# Side-chain replacements in an antibody Fv modelled against a LYR protein

The target was a Complex 1 LYR protein domain-containing protein from Stramenopiles, possibly a single domain of it: MMSSARSLYRQMLSEAKRIKHYNVREYALRRVKIGFEENRGLTGSEASAAYEEGVAQLGVLRRQAAIYNMYPTEASVMEHDRTAIPHN

The starting binder was this antibody Fv: VH: EVQLVESGGGLVQPGGSLRLSCAASGFTISSYPMHWVRQAPGKGLEWVASIRPRTNLISYADSVKGRFTISADTSKNTAYLQMNSLRAEDTAVYYCARSAPGFFGPPPGFFPRILDYWGQGTLVTVSS VL: DIQMTQSPSSLSASVGDRVTITCRASQSIDNELAWYQQKPGKAPKLLIYSASNLQSGVPSRFSGSRSGTDFTLTISSLQPEDFATYYCQQTLRRRLTFGQGTKVEIK

Modelled complex:
Amino acid sequence: MMSSARSLYRQMLSEAKRIKHYNVREYALRRVKIGFEENRGLTGSEASAAYEEGVAQLGVLRRQAAIYNMYPTEASVMEHDRTAIPHN
Amino acid sequence: EVQLVESGGGLVQPGGSLRLSCAASGFTISSYPMHWVRQAPGKGLEWVASIRPRTNLISYADSVKGRFTISADTSKNTAYLQMNSLRAEDTAVYYCARSAPGFFGPPPGFFPRILDYWGQGTLVTVSS
Amino acid sequence: DIQMTQSPSSLSASVGDRVTITCRASQSIDNELAWYQQKPGKAPKLLIYSASNLQSGVPSRFSGSRSGTDFTLTISSLQPEDFATYYCQQTLRRRLTFGQGTKVEIK
Repeated sequence: MMSSARSLYRQMLSEAKRIKHYNVREYALRRVKIGFEENRGLTGSEASAAYEEGVAQLGVLRRQAAIYNMYPTEASVMEHDRTAIPHN
Repeated sequence: EVQLVESGGGLVQPGGSLRLSCAASGFTISSYPMHWVRQAPGKGLEWVASIRPRTNLISYADSVKGRFTISADTSKNTAYLQMNSLRAEDTAVYYCARSAPGFFGPPPGFFPRILDYWGQGTLVTVSS
Repeated sequence: DIQMTQSPSSLSASVGDRVTITCRASQSIDNELAWYQQKPGKAPKLLIYSASNLQSGVPSRFSGSRSGTDFTLTISSLQPEDFATYYCQQTLRRRLTFGQGTKVEIK
């Protein structure tokens, strides 16, 4: 396992665990774990592309976690309606 | 309004090649995974390929791997499917579709593989 | 890959009937399931995401539910415009998989 990929995985798990809203947090944790599972065994340019995507997704996760933690009541409504989700 | 318009379909002989285009409007493809899904006459939906244009992360169905190449040109807001070594079983309507930008994005991508917008499709016929 | 098995393959029903279509996943996918409607000669259209959430603009007669790995699409009172083929899709894994489709014919 590449040490940079392991570090990315740990960072993403840590950010997901910070989400206060239960349903959002559990979904984020599941997606982080699935994402790394799906990319296990990639090599060469595919592994590099997956790593770069993971870095981009870590940035997104940090921003979305901060947003969800600011809006505890309104966030549960938005979890069920994709079209009402705030534009970043 | 979000629109996807496929083009490039036609009649081609086995072993031939075609390039499909999916022109997007109403959104920037750099932020959204793009997908090709095909439907053979009288049959169901079959996923073909996906691309995340920002990072060029790509996936193919086993049935097309090595023969088809998905790509995106963010400056033209267009996704492509280069189809080589075409076979009769590749005969289908080819749809372009988008999904939410990963598992987190605007809107938050909690369901990133939901195909919320589809093009009209372009017919590819592979026949001698 | 996660296999999606739909039943029935086709059905005939009258306007006003309650119609149910089922989809079974070969392994747990939590609520990560979408339903699509496809009318003849048209592209598929998203009806339901997350197993039970209606997409904007979809009539309230459509609903979805989950029991374990079994998912159901219900049309509470079939209308003439509901004559179509319906597909389920798992949304969990990167390699997308669809059910084989259920054709709903109005008698």

The site lay on helices, with a basic patch at Arg30 and Arg31, acidic side chains at Glu37, Glu38 and Glu53, and nonpolar surface at Ile34, Ala49, Ala50 and Leu61. Binder residues are marked heavy or light, and all others are the target's. Numbering is sequential along each chain.

Every structure and binding outcome here was predicted by computer, not measured. Each trial modified the template, the best design up to that point.

## Trial 1: heavy p.Gly105Asp + p.Arg113Ser

We began in CDR-H3, where heavy Gly105 grazed Gln64 and heavy Arg113 formed a salt bridge with Glu38 close to the like-charged Arg31. Predicted affinity was little changed, and the template stayed. Neither new residue held a contact. Perhaps losing a repulsion offset losing an attraction.

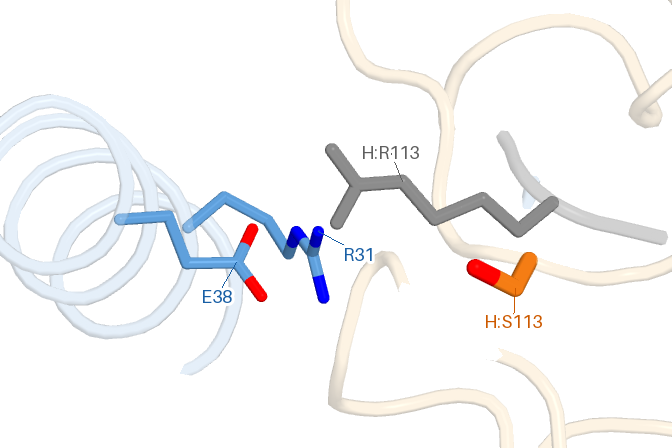
Heavy p.Arg113Ser with target Arg31 and Glu38; in close-ups, old side chains are gray, new ones orange and target residues blue. Only one of the repeated predictions is pictured each time, with dashes for its possible hydrogen bonds; only those that persist from model to model count as bonds in the text.

## Trial 2: heavy p.Phe103Leu + p.Phe104Lys

In the same loop, heavy Phe103 rested on Met12 and Gln57, and heavy Phe104 on Leu61. Relative to the template, modelled binding persisted much as before, so neither replacement was kept. Both positions lost steady contact, but the pose shifted and heavy Phe110 met Gln57, possibly compensating.

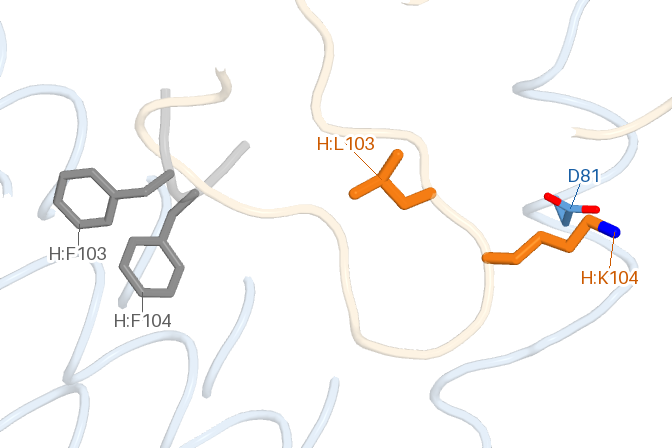
Heavy p.Phe103Leu + p.Phe104Lys with target Asp81, the old binder overlaid on the new pose.

## Trial 3: heavy p.Phe111Asp + light p.Glu32Asp

Heavy Phe111 in CDR-H3 brushed Tyr27, while light Glu32 in CDR-L1 formed salt bridges with Arg30 and Arg31. Next to the template, this variant was predicted to bind better, and it took over.

Heavy Asp111 hydrogen-bonded to Tyr27 and paired with Arg31, and the shorter light Asp32 kept its bridges. Another carboxylate plausibly suited the basic patch, although new backbone hydrogen bonds in the shifted pose may also have helped.

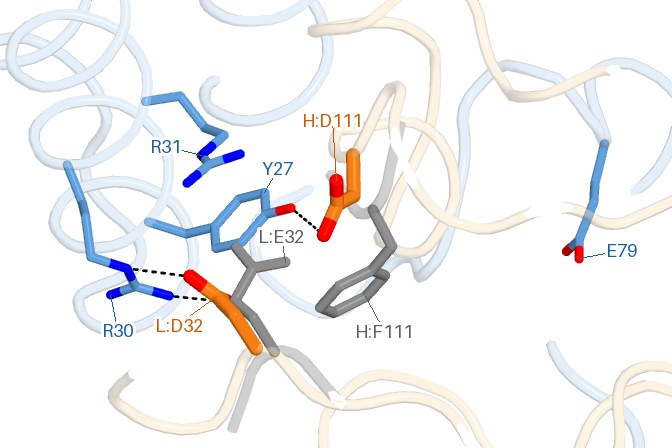
Light p.Glu32Asp + heavy p.Phe111Asp with target Tyr27, Arg30 and Arg31.

## Trial 4: heavy p.Leu57Tyr + light p.Asp30Tyr

Heavy Leu57 in CDR-H2 lay against Ala49, Ala50 and Glu53, and light Asp30 in CDR-L1 paired with Arg30. These replacements tended to improve computed binding, and both entered the template.

Heavy Tyr57 preserved the packing and reached Asn39 with a hydrogen bond. Light Tyr30 leaned on Arg30 without a salt bridge. A ring that covers small alanines and ends in a hydroxyl could explain the gain, though neither replacement was tested alone.

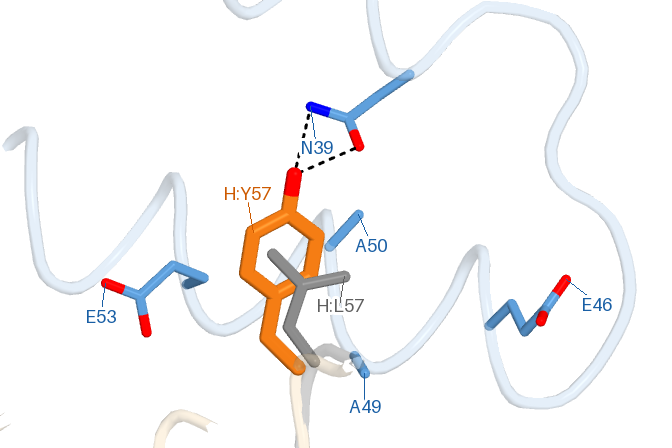
Heavy p.Leu57Tyr with target Asn39, Ala49, Ala50 and Glu53.

## Trial 5: light p.Tyr30Asn + p.Asp32Gly

Light Tyr30 touched Arg30, and light Asp32 bridged to Arg30 and Arg31. There was reason to expect neither much stronger nor much weaker binding, and the template stood. Light Asn30 hydrogen-bonded to Arg30, while light Gly32 merely skimmed Tyr27. New CDR-H3 backbone bonds to Arg31 and Gln64 may have covered the lost bridges.

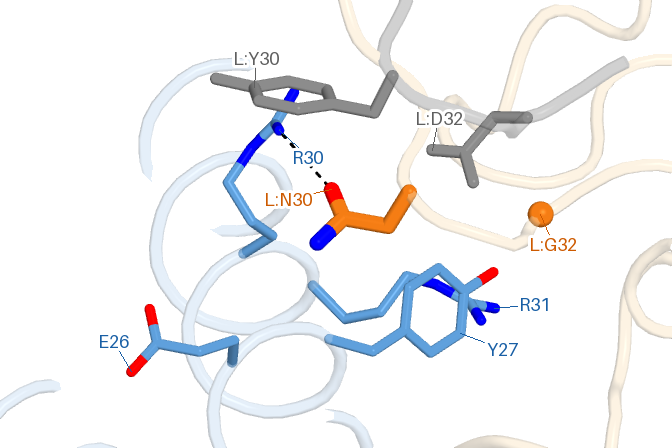
Light p.Tyr30Asn + p.Asp32Gly with target Tyr27, Arg30 and Arg31.

## Trial 6: heavy p.Arg52Gln + light p.Arg94Gln

Heavy Arg52 in CDR-H2 paired with Glu53. Light Arg94 in CDR-L3 hydrogen-bonded to Asn39 and, through its backbone, to Glu38. The predicted outcome was essentially no change in affinity, leaving the template in place. The glutamines lost the salt bridge and the Asn39 bond but retained the packing and backbone bond, suggesting that neither positive charge was essential.

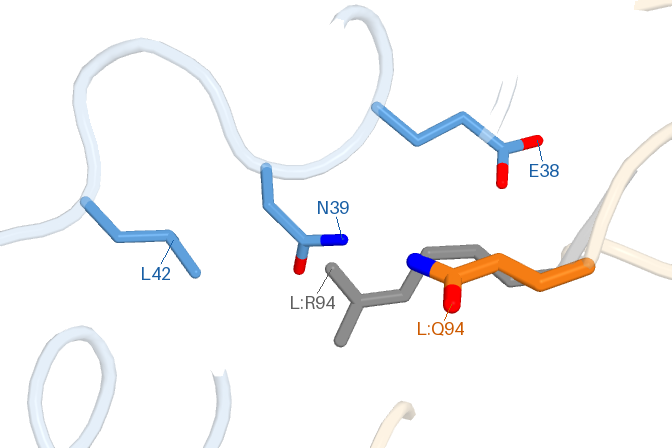
Light p.Arg94Gln with target Glu38 and Asn39.

## Trial 7: heavy p.Phe103Leu + p.Phe110Met

Heavy Phe103 now lay against Tyr27 and Arg31, while heavy Phe110 touched Tyr27 and made a backbone bond to it. Modelled binding held roughly level, and the template remained. Heavy Leu103 still met Tyr27, but heavy Met110 found no lasting partner. Apparently neither ring was indispensable.

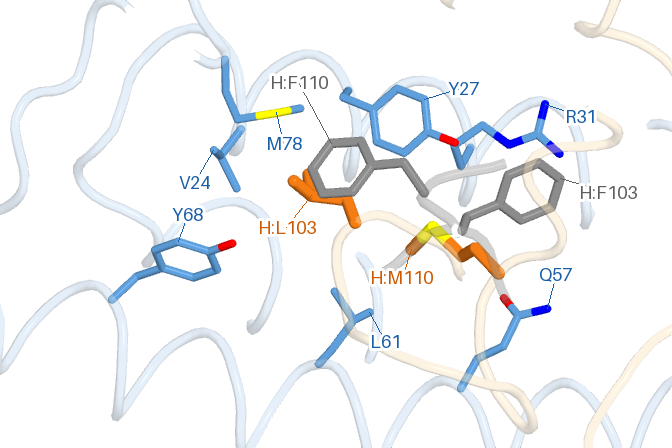
Heavy p.Phe103Leu + p.Phe110Met with target Tyr27, Arg31 and Leu61, the old binder overlaid on the new pose.

## Trial 8: heavy p.Phe110Val + light p.Tyr30Gln

The outgoing rings, heavy Phe110 and light Tyr30, contacted Tyr27 and Arg30 respectively. The variant was predicted to bind about as well as the template and was set aside. Heavy Val110 scarcely reached Tyr27, whereas light Gln30 still lay against Arg30, which seemed to accept varied neighbours.

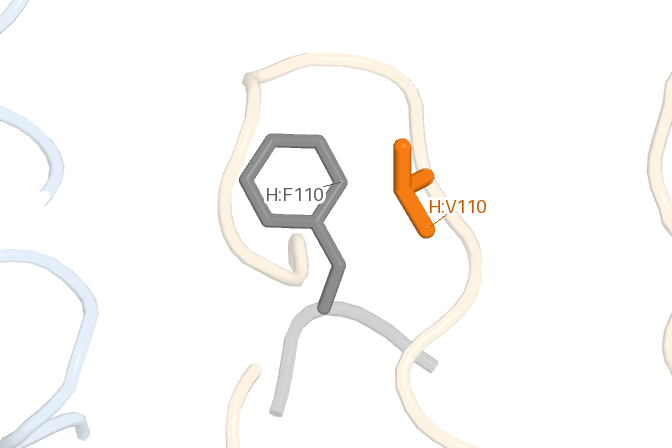
Heavy p.Phe110Val, the old binder overlaid on the new pose, with no target residue near enough to draw.

## Trial 9: heavy p.Phe103Leu + light p.Asp32Glu

Consider heavy Phe103, against Tyr27 and Arg31, together with light Asp32, bridging Arg30 and Arg31. Replacing them tended to leave computed binding alone, so the template continued. Heavy Leu103 only grazed Val60 and Gln64. Light Glu32 kept the bridges and touched Tyr27, implying that either acid's length would serve.

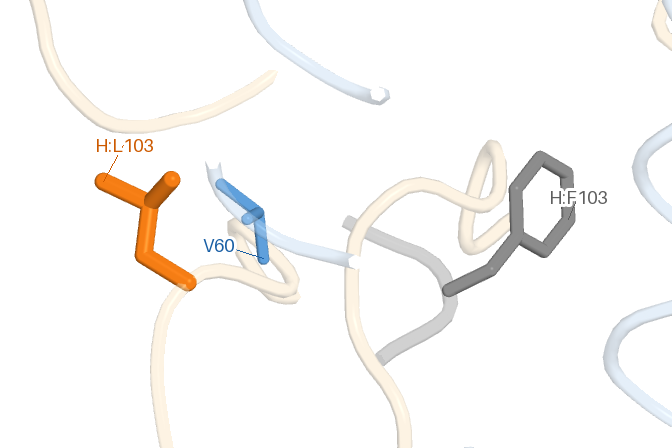
Heavy p.Phe103Leu with target Val60, the old binder overlaid on the new pose.

## Trial 10: heavy p.Pro101Leu + light p.Ser50Arg

Heavy Pro101 in CDR-H3 lightly touched Gln57, and light Ser50 in CDR-L2 had no regular partner. Binding was expected to be about as strong as before, and the template was retained. Heavy Leu101 made no stable contact, while light Arg50 settled against Tyr27. Both positions were probably peripheral.

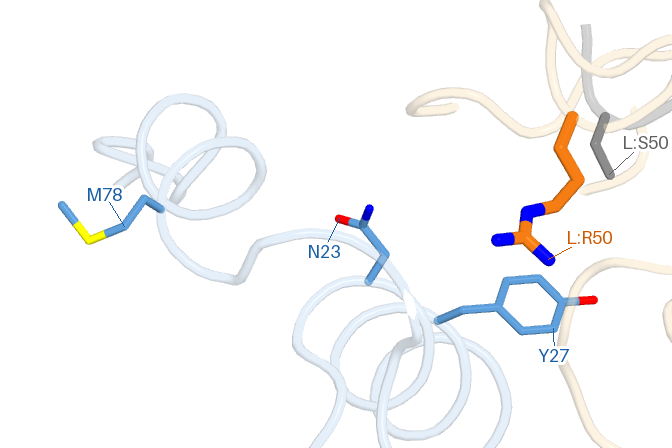
Light p.Ser50Arg with target Asn23, Tyr27 and Met78.

## Trial 11: heavy p.Tyr57Asp + light p.Tyr30Phe

Heavy Tyr57 spanned Asn39, Ala49, Ala50 and Glu53, and light Tyr30 rested on Arg30. The prediction was a loss of affinity, and the pair was dropped.

Light Phe30 preserved its contact, but heavy Asp57 touched only Glu53. The likelier cause was therefore the short acid, which gave up the alanine surface and Asn39 bond while sitting beside another carboxylate.

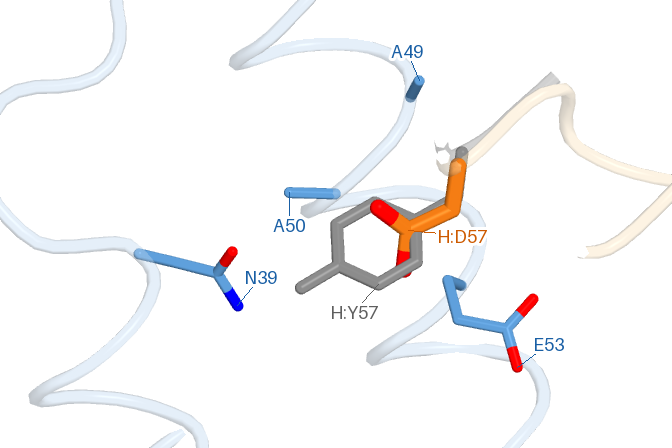
Heavy p.Tyr57Asp with target Asn39, Ala49, Ala50 and Glu53.

## Trial 12: heavy p.Tyr57Thr + p.Phe104Leu

Heavy Tyr57 stretched from Asn39 to Glu53, while heavy Phe104 contacted Ala28, Arg31 and Leu61. Relative to the template, modelled binding deteriorated sharply, and the variant was discarded.

Heavy Thr57 hardly reached Ala49, and heavy Leu104 lay against Leu61 and Gln64. As in trial 11, a small residue at heavy 57 seemed unable to cover its site, though losing the heavy Phe104 ring may have added to the cost.

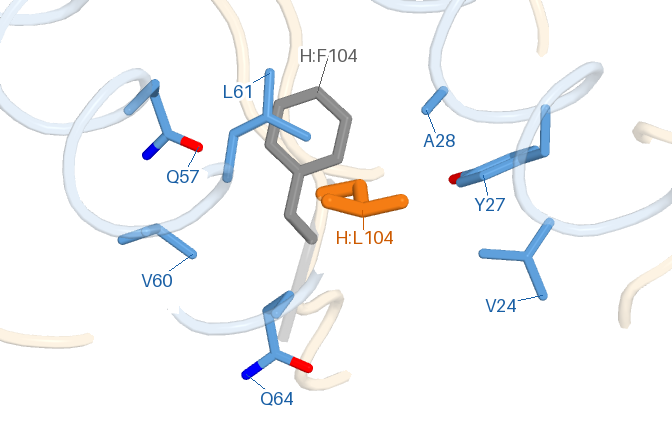
Heavy p.Phe104Leu with target Ala28, Leu61 and Gln64.

## Trial 13: heavy p.Asp111Phe + light p.Asp32Glu

This pair reversed trial 3. Heavy Asp111 had paired with Arg31, and light Asp32 with Arg30 and Arg31. The variant was predicted to bind about equally well, so both aspartates stayed.

Heavy Phe111 only brushed Arg31, while light Glu32 maintained the bridges. The earlier benefit may have depended on its background; the contacts did not explain the difference.

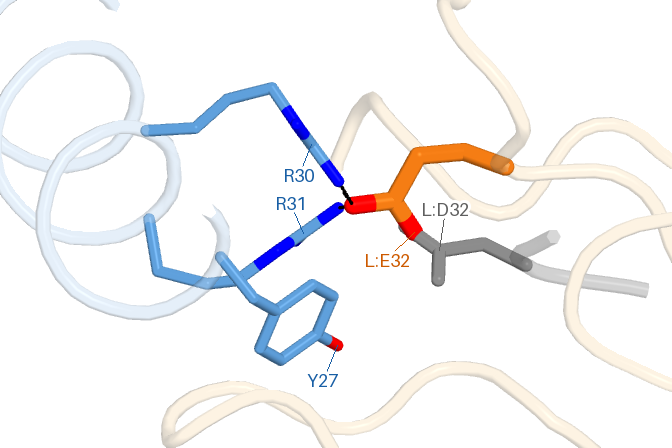
Light p.Asp32Glu with target Tyr27, Arg30 and Arg31.

## Trial 14: heavy p.Gly102Ser + p.Phe103Trp

In CDR-H3, heavy Gly102 skimmed Gln57, and heavy Phe103 lay against Tyr27 and Arg31. Enlarging both tended to worsen computed binding, and the template stood.

Heavy Ser102 grazed Gln57 and Val60. Heavy Trp103 instead met Met12, Gly35 and Gln57, with a backbone bond to the last. The bulkier ring or the loss of glycine's flexibility may have strained the loop, but the contacts alone did not account for the decline.

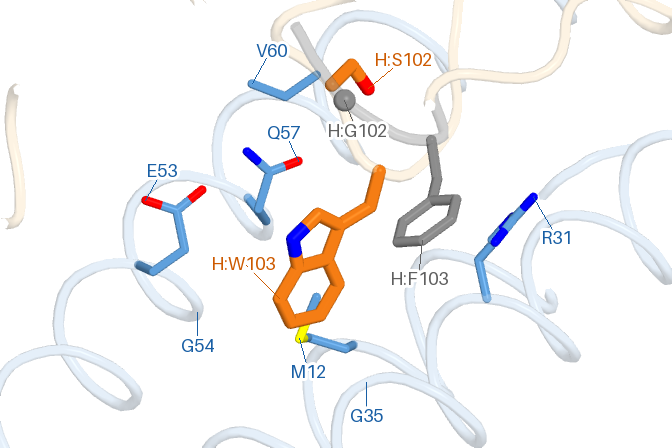
Heavy p.Phe103Trp + p.Gly102Ser with target Met12, Gly35, Gln57 and Val60.

## Trial 15: heavy p.Arg54Trp + light p.Asp32Gln

Heavy Arg54 in CDR-H2 just reached Ala56, while light Asp32 bridged Arg30 and Arg31. There was reason to expect similar binding, and neither replacement was adopted. Heavy Trp54 met Glu53 with a hydrogen bond, and light Gln32 touched Tyr27 and hydrogen-bonded to Arg30. These neutral interactions perhaps stood in for the salt bridges.

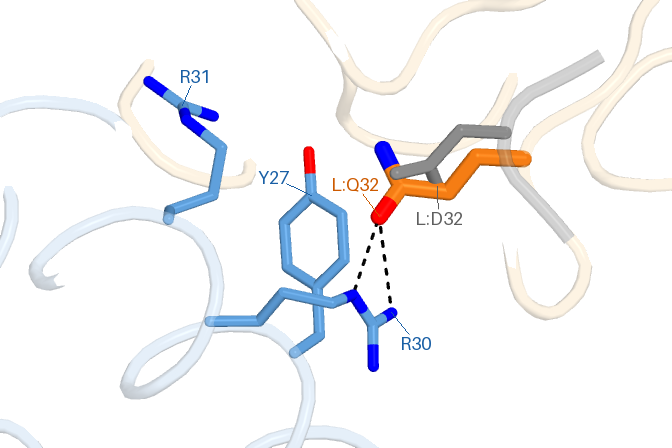
Light p.Asp32Gln with target Tyr27, Arg30 and Arg31.

## Trial 16: heavy p.Arg52Glu + light p.Arg93Asp

Heavy Arg52 paired with Glu53, and light Arg93 in CDR-L3 lay against Ile34 and Glu38. The predicted outcome was a large loss of affinity, so the arginines remained.

Heavy Glu52 now faced Glu53, and light Asp93 faced Glu38. Repulsion was the probable cause, even though heavy Arg54 picked up a bridge to Glu53. With glutamine tolerated at heavy 52, reversing charge looked costlier than removing it.

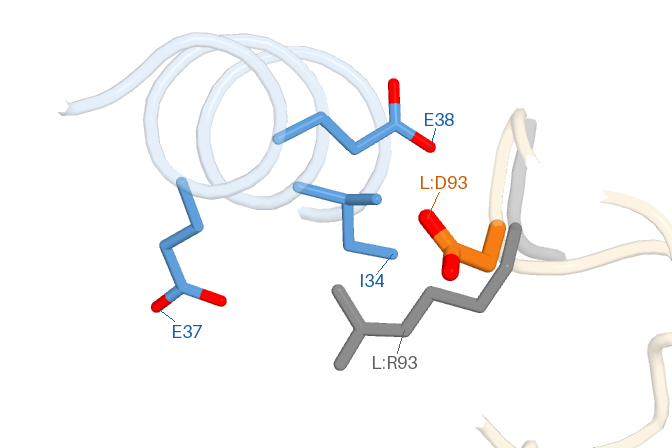
Light p.Arg93Asp with target Ile34, Glu37 and Glu38.

## Trial 17: light p.Arg93Glu + p.Arg94Tyr

Light Arg93 touched Ile34 and Glu38, while light Arg94 engaged Glu38 and Asn39. Modelled binding deteriorated greatly against the template, which was kept. No reliable pose emerged, so new contacts could not be assigned. An acid at light 93 was again a suspect, although the tyrosine could have contributed.

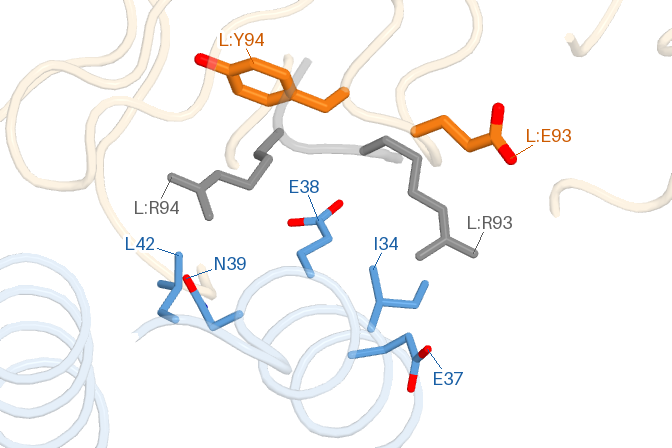
Light p.Arg94Tyr + p.Arg93Glu with target Ile34, Glu37, Glu38 and Asn39.

## Trial 18: heavy p.Pro33Tyr + light p.Arg95Pro

Neither heavy Pro33 in CDR-H1 nor light Arg95 in CDR-L3 had a steady partner. Next to the template, this variant was predicted to bind better, and both replacements were carried forward.

Heavy Tyr33 lay against Glu53 and hydrogen-bonded to it and to Gln57, while light Pro95 made no lasting contact. The tyrosine's reach offered the simplest explanation, though proline may have stiffened its loop, and the pose also shifted.

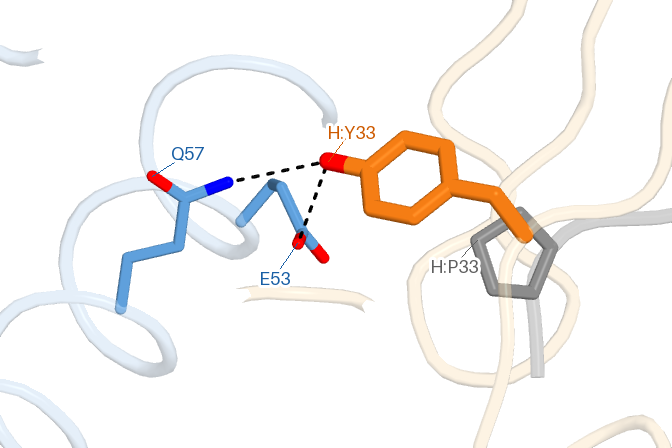
Heavy p.Pro33Tyr with target Glu53 and Gln57.

## The resulting design

The best design combined heavy p.Pro33Tyr + p.Leu57Tyr + p.Phe111Asp with light p.Asp30Tyr + p.Glu32Asp + p.Arg95Pro. It was predicted to bind far better than the starting Fv, with a confidently modelled interface.

Its sequence was: VH: EVQLVESGGGLVQPGGSLRLSCAASGFTISSYYMHWVRQAPGKGLEWVASIRPRTNYISYADSVKGRFTISADTSKNTAYLQMNSLRAEDTAVYYCARSAPGFFGPPPGFDPRILDYWGQGTLVTVSS VL: DIQMTQSPSSLSASVGDRVTITCRASQSIYNDLAWYQQKPGKAPKLLIYSASNLQSGVPSRFSGSRSGTDFTLTISSLQPEDFATYYCQQTLRRPLTFGQGTKVEIK

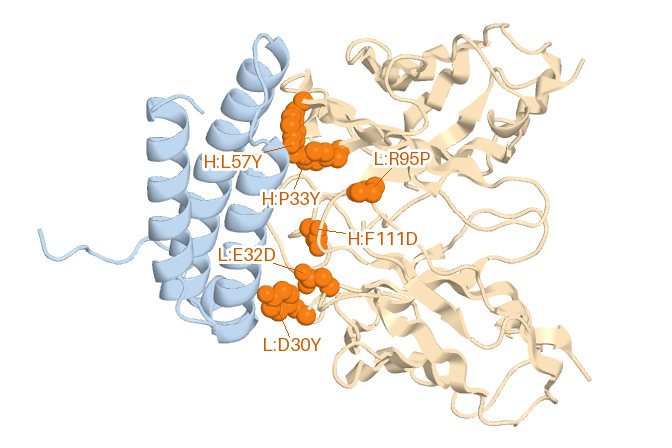
The final complex, with the target pale blue, the binder pale orange and side chains differing from the start as orange spheres.

## What this target wanted

The predictions favoured long side chains that both pack and hydrogen-bond around Glu53: tyrosine at heavy 57, covering Ala49 and Ala50 and reaching Asn39, and tyrosine at heavy 33, reaching Gln57. Beside the target's glutamates they favoured arginine at light 93, with arginine or glutamine at heavy 52 and light 94.

The Tyr27, Arg30 and Arg31 patch was more forgiving. Aspartates at heavy 111 and light 32 suited it but proved replaceable, and light 30 accepted aromatic or amide side chains. CDR-H3 supplied packing and backbone bonds to Arg31, Gln57 and Gln64, with partners that changed between poses.

Because replacements came in pairs, these individual assignments remained inferences. The predictions argued for avoiding small residues at heavy 57, acids at heavy 52 or light 93, and added bulk at heavy 102 and 103 together.